The binder covered a stretch of β-strands and adjoining loops on a cupin type-2 domain-containing protein from Aquificaceae, a surface that mixes small hydrophobic side chains and prolines with histidines and arginines.

Target sequence: MKVNLLKVPFDESRTRHTLAYDSKEARLVVFSMPPGSEVPPHTSPSRVLLYCAKGSGEFLKGKDWIAVEEGDVVACEPLEPHGMKASTPMIVVATIAPAP

The starting design was an 80-residue helical minibinder: MSFKEEIKKLKAMMKEVERMIKESNKSEDVKYEIKVGLSFAKSPYLQAKNGAPGLTLKDRKALAKFVHEMLTGLIEELEQ

Co-folded model of the target and the binder:
């Protein structure tokens, strides 16, 4: 299975999400975020790795909002709050392991 | 509208999306993608409704609005 992150749906008015891969062991979700949009703090029983594939913004790890740019990865522990804020148009790949 | 009423509205919207998928003439591929979108809303909905460790009331309210936007988008796709 192949997904081109530059060809995922993008909406100027709201965050879109695309399921890029789904199995028992792992799930990949691609978030397409217009500038100023947010995915609010939330948790997962799984490990979540957030990869900034394009643009810049902030990722939440626990209580810390961490500035991120293209190429950055932030790993969140199970049940650790995570979230995202887009400063520019931003594409985030969330790897969720195991799949929820 | 109160926060409790917002949460009840979200549950009703999720049920409405389920009904609309069942009644839809859209292709099975399109219906599958909408079902996936609906499944993404379930955990944030429950965390808005019930909370979770490390989340403030402000976070829960933001999650409820986020879920509302997701569900609105799914309903719009089903209505096209």

On the binder's second helix, Val36 and Phe40 lay against the strands around target Leu19, and Gln47 hydrogen-bonded to target Thr43. Binder Leu55, in the following loop, and Asp59, Ala62, Leu63 and Phe66, on the third helix, covered the target from Val39 to His42. Each round mutated the template, meaning the best design so far. All the structures and effects here were computed, and none was checked by experiment.

The first round combined F40Y, L55G and L63I, and the variant was predicted to bind far more weakly than the template. It could not be placed reliably on the target, so there were no new contacts to read. All three original side chains had been hydrophobic contacts, but their individual contributions could not be separated.

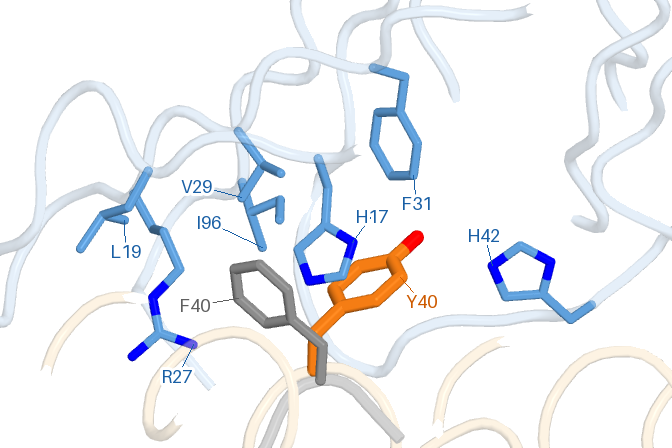
F40Y near target His17, Leu19 and Val29, with the old side chain gray, the new one orange and target residues blue. Only one of the repeated predictions is pictured each time, with dashes for its possible hydrogen bonds; the text counts only contacts that most of the models share.

F66Y brought a predicted improvement in binding. The ring still sat on target Val39 and Pro40, while the added hydroxyl hydrogen-bonded to target His17, probably supplying a polar partner at little cost to packing. Binder Met70 also met His17, and binder Glu77 paired with target Arg14. This became the template.

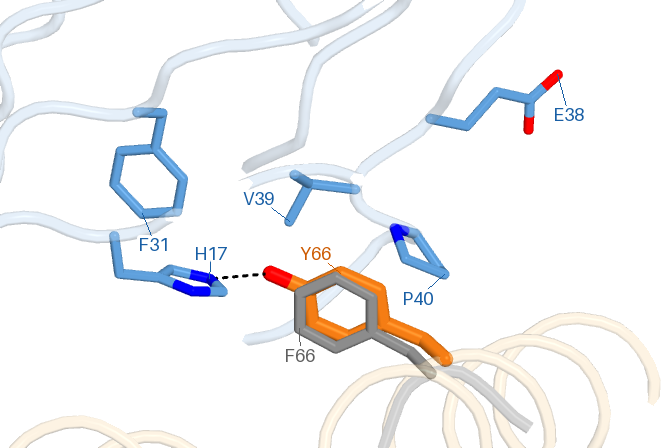
F66Y with target His17, Val39 and Pro40.

Following G73E, on the third helix, the target was expected to be bound less well. Where glycine had only grazed target Arg14, glutamate formed a salt bridge with target Arg16. However, binder Phe40 left target His17, and the salt bridge to Arg14 passed from binder Glu77 to Glu76. These rearrangements may have outweighed the new ion pair.

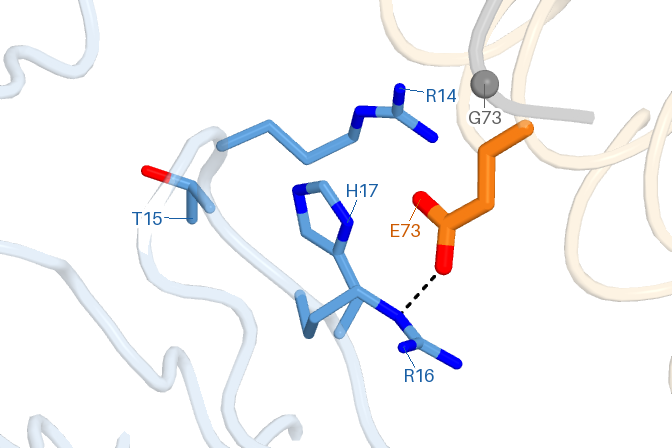
G73E beside target Arg14, Arg16 and His17.

The variant carrying P53T, L55Y and L63I was modelled as a much weaker binder. In the loop, Thr53 made no lasting contact, and Tyr55 only brushed target Pro41 and His42, where leucine had packed. Ile63 kept target Pro40 but lost His42, and binder Phe40, Gln47 and Asp59 also gave up packing. The hold on the target loop seemed to have loosened, though no single mutation could be blamed.

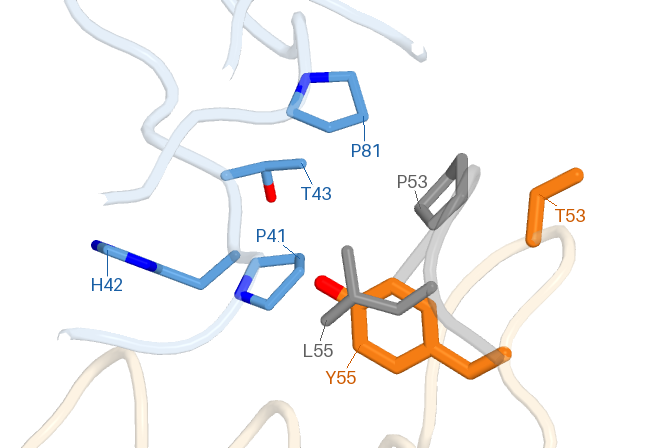
L55Y and P53T near target Pro41, His42, Thr43 and Pro81.

Introducing G37L, F40M and G73E together improved predicted binding. On the second helix, Leu37 reached target His17, where glycine had offered no stable contact. Met40 kept target Val29 and exchanged His17 and Leu19 for Arg27, while binder Tyr32 engaged target Leu19 and Asp22. Glu73 again paired with target Arg16, but now also hydrogen-bonded to the backbone and side chain of His17. Since G73E alone had been unfavorable, its setting seemed to matter. All three mutations entered the template.

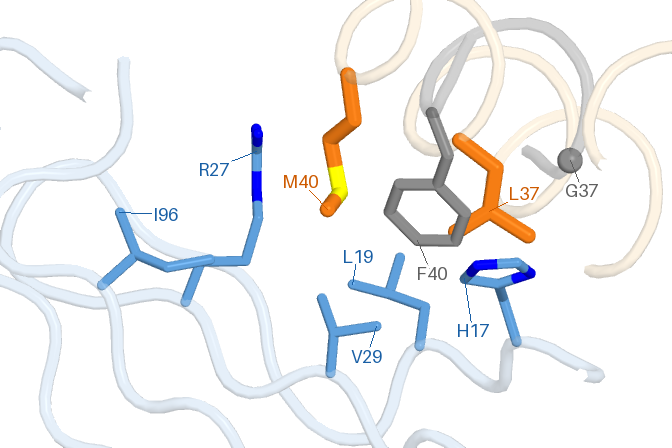
F40M and G37L with target His17, Leu19, Arg27 and Val29.

After L63E, modelled binding fell below the template's. Glutamate stayed on target Pro40 but replaced leucine's packing on His42 with a hydrogen bond, and binder Gln47 stopped packing on target Thr43. That bond probably did not repay the cost of putting a charge into a hydrophobic contact.

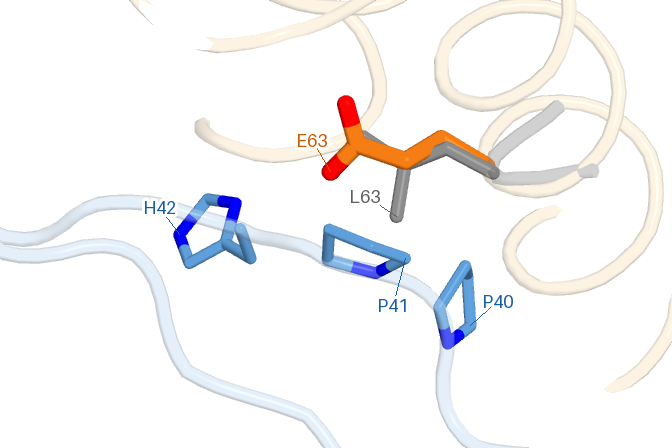
L63E against target Pro40, Pro41 and His42.

The L63F variant was expected to bind far more weakly than the template. The ring still lay on target Pro40 and His42, but binder Gln47 lost both its hydrogen bonding and its packing with target Thr43. The extra bulk may have pushed this part of the interface apart.

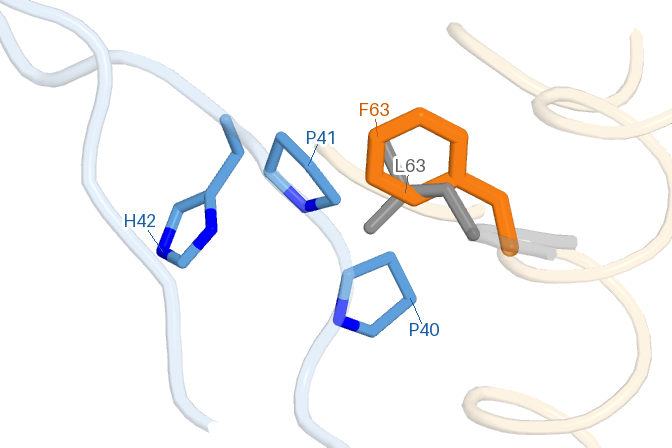
L63F with target Pro40, Pro41 and His42.

S39A, on the second helix, gave no real shift in predicted binding. Serine had hardly reached target Arg27 and alanine made no lasting contact, so the hydroxyl apparently contributed little. The template kept serine.

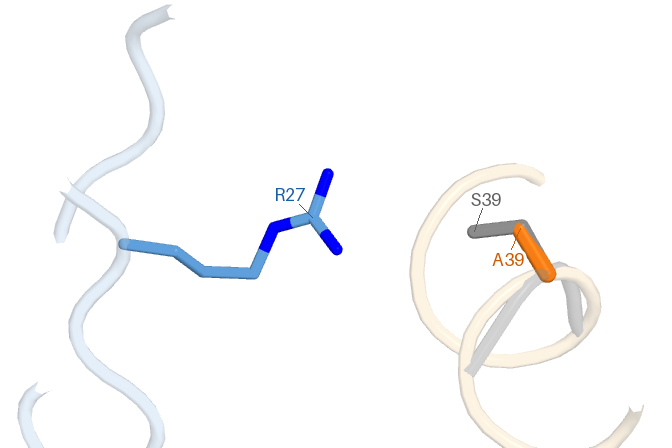
S39A near target Arg27.

Following E33F, M40I and L63F together, predicted binding was far worse. No dependable bound arrangement emerged. In the template, binder Glu33 had hydrogen-bonded to the backbone of target Leu19, and Met40 had covered target Arg27 and Val29. Because L63F was already very costly alone, this round said little about the other two mutations.

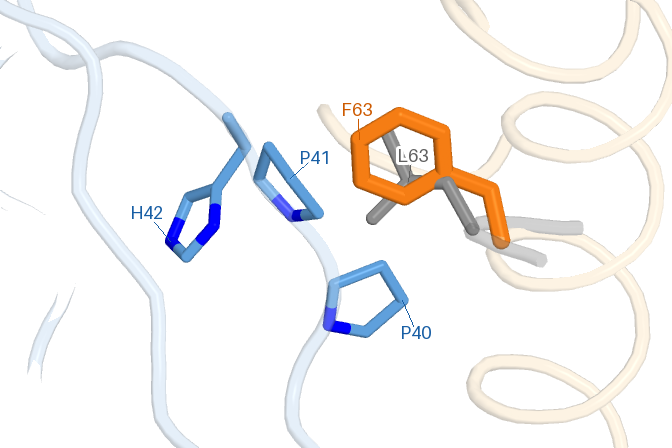
L63F beside target Pro40, Pro41 and His42.

The E69D variant, altered on the third helix, was computed to bind about as well as the template. Glutamate had rested on target Arg14, and the shorter aspartate only skimmed it, suggesting that this packing mattered little. Glu69 stayed.

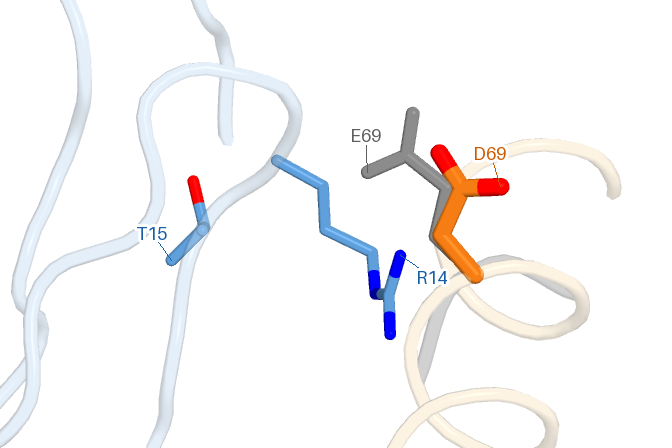
E69D near target Arg14 and Thr15.

Introducing E77M left predicted binding essentially unchanged. Both side chains, near the end of the third helix, merely grazed target Arg16. Binder Glu77 had already lost its salt bridge to target Arg14 in the triple mutant that became the template, so there was probably little to forfeit.

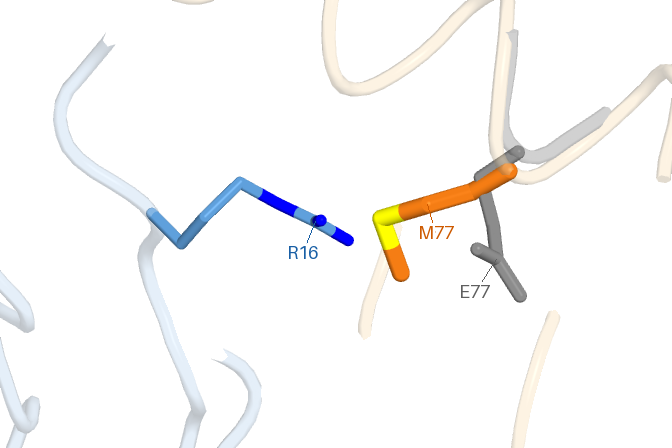
E77M near target Arg16.

After E73M, the target was expected to be bound about as well as before. Methionine gave up the salt bridge to target Arg16 and the hydrogen bonds to His17, and lay along Arg14 and Arg16. Packing against the arginines may have compensated, and the negative charge appeared dispensable. The template retained Glu73.

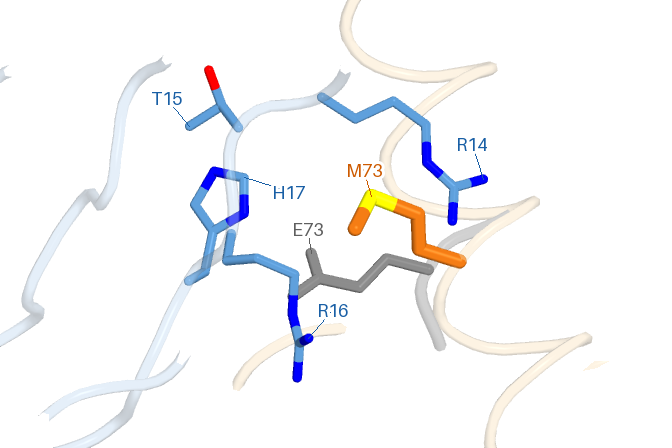
E73M with target Arg14, Arg16 and His17.

The variant combining A52I, E69L and E73K was predicted to bind much more weakly. In the loop, Ile52 packed on target Thr43, which alanine had scarcely reached, but binder Gln47 lost its packing there and binder Leu55 left target His42. Leu69 only brushed target Arg14, and Lys73 placed a positive charge beside target Arg16. Repulsion and a disturbed loop were both plausible causes.

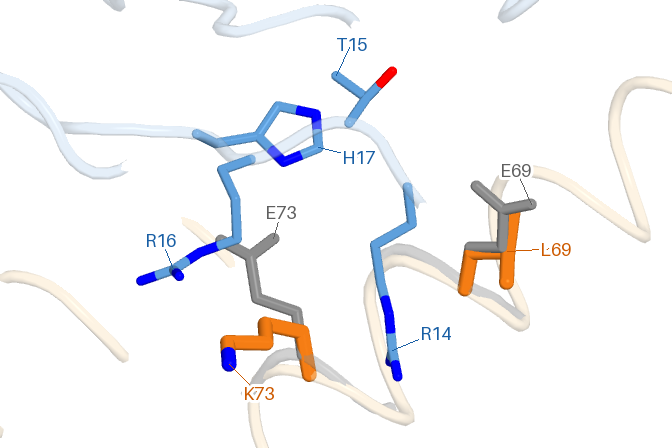
E73K and E69L beside target Arg14, Arg16 and His17.

L63A produced a large decline in modelled binding. Alanine hardly reached target Pro40 and lost His42, while binder Leu55 came off target Pro41 and His42, and binder Gln47 shifted its packing from Thr43 to His42. With smaller, larger and charged replacements all unfavorable, leucine seemed to provide the fit that held its neighbors in place.

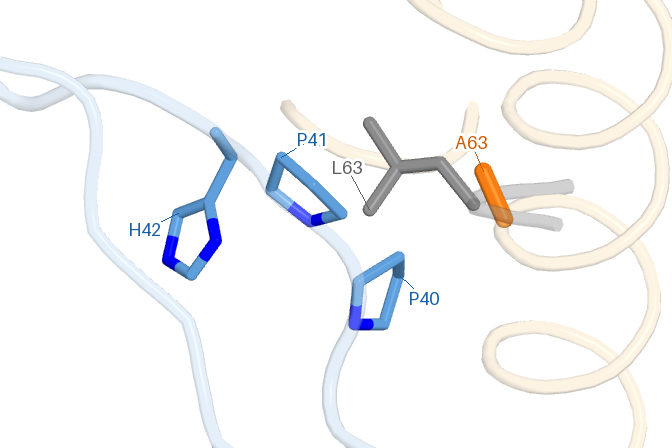
L63A with target Pro40, Pro41 and His42.

Following P44L, the target was predicted to be bound better than by the template. Proline, in the second helix, had only grazed target His42, whereas leucine packed against it. The added hydrophobic contact was a likely cause, and removing a proline may also have steadied the helix. The mutation was carried forward.

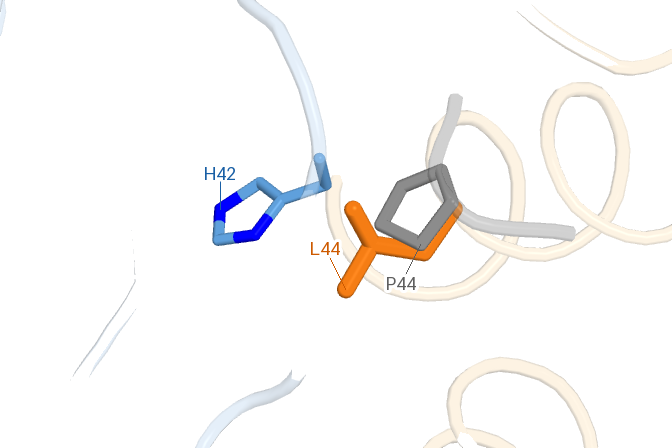
P44L beside target His42.

The E33T variant was expected to bind on a par with the template. Threonine kept the packing on target Leu19 but lost glutamate's hydrogen bond to its backbone, which therefore seemed to add little. Glu33 was retained.

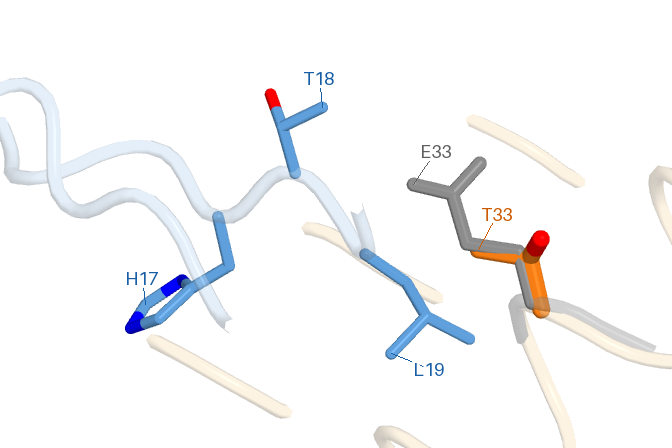
E33T near target His17, Thr18 and Leu19.

The best design carried G37L, F40M, P44L, F66Y and G73E. It was predicted to bind far better than the starting design, and its interface was modelled with confidence.

Final sequence: MSFKEEIKKLKAMMKEVERMIKESNKSEDVKYEIKVLLSMAKSLYLQAKNGAPGLTLKDRKALAKYVHEMLTELIEELEQ

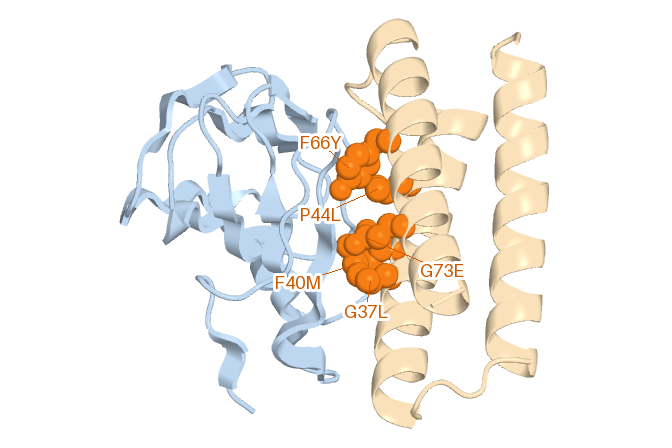
The final complex, with the target pale blue, the binder pale orange and side chains that differ from the start as orange spheres.

The predictions favored a close hydrophobic fit around target Pro40, Pro41 and His42, supplied by binder Leu63, Leu44 and Leu55, with Gln47 hydrogen-bonding to target Thr43 alongside. At binder position 66, they preferred tyrosine, which could both cover target Val39 and Pro40 and hydrogen-bond to His17. Over the strands, they favored nonpolar contact with target His17, Leu19 and Val29 from binder Val36, Leu37, Met40 and Met70, although Leu37 and Met40 were only assessed together with Glu73.

Near target Arg14 and Arg16, the models were more permissive. Glutamate and methionine served about equally at binder position 73, an added salt bridge was no guarantee of a gain, and positions 69 and 77 tolerated substitution, as did 33 and 39 on the other helix. The clearest things to avoid were a smaller, bulkier or charged residue at binder position 63. Replacing binder Leu55 and putting a positive charge beside target Arg16 also looked unfavorable, though both were seen only in combination with other mutations.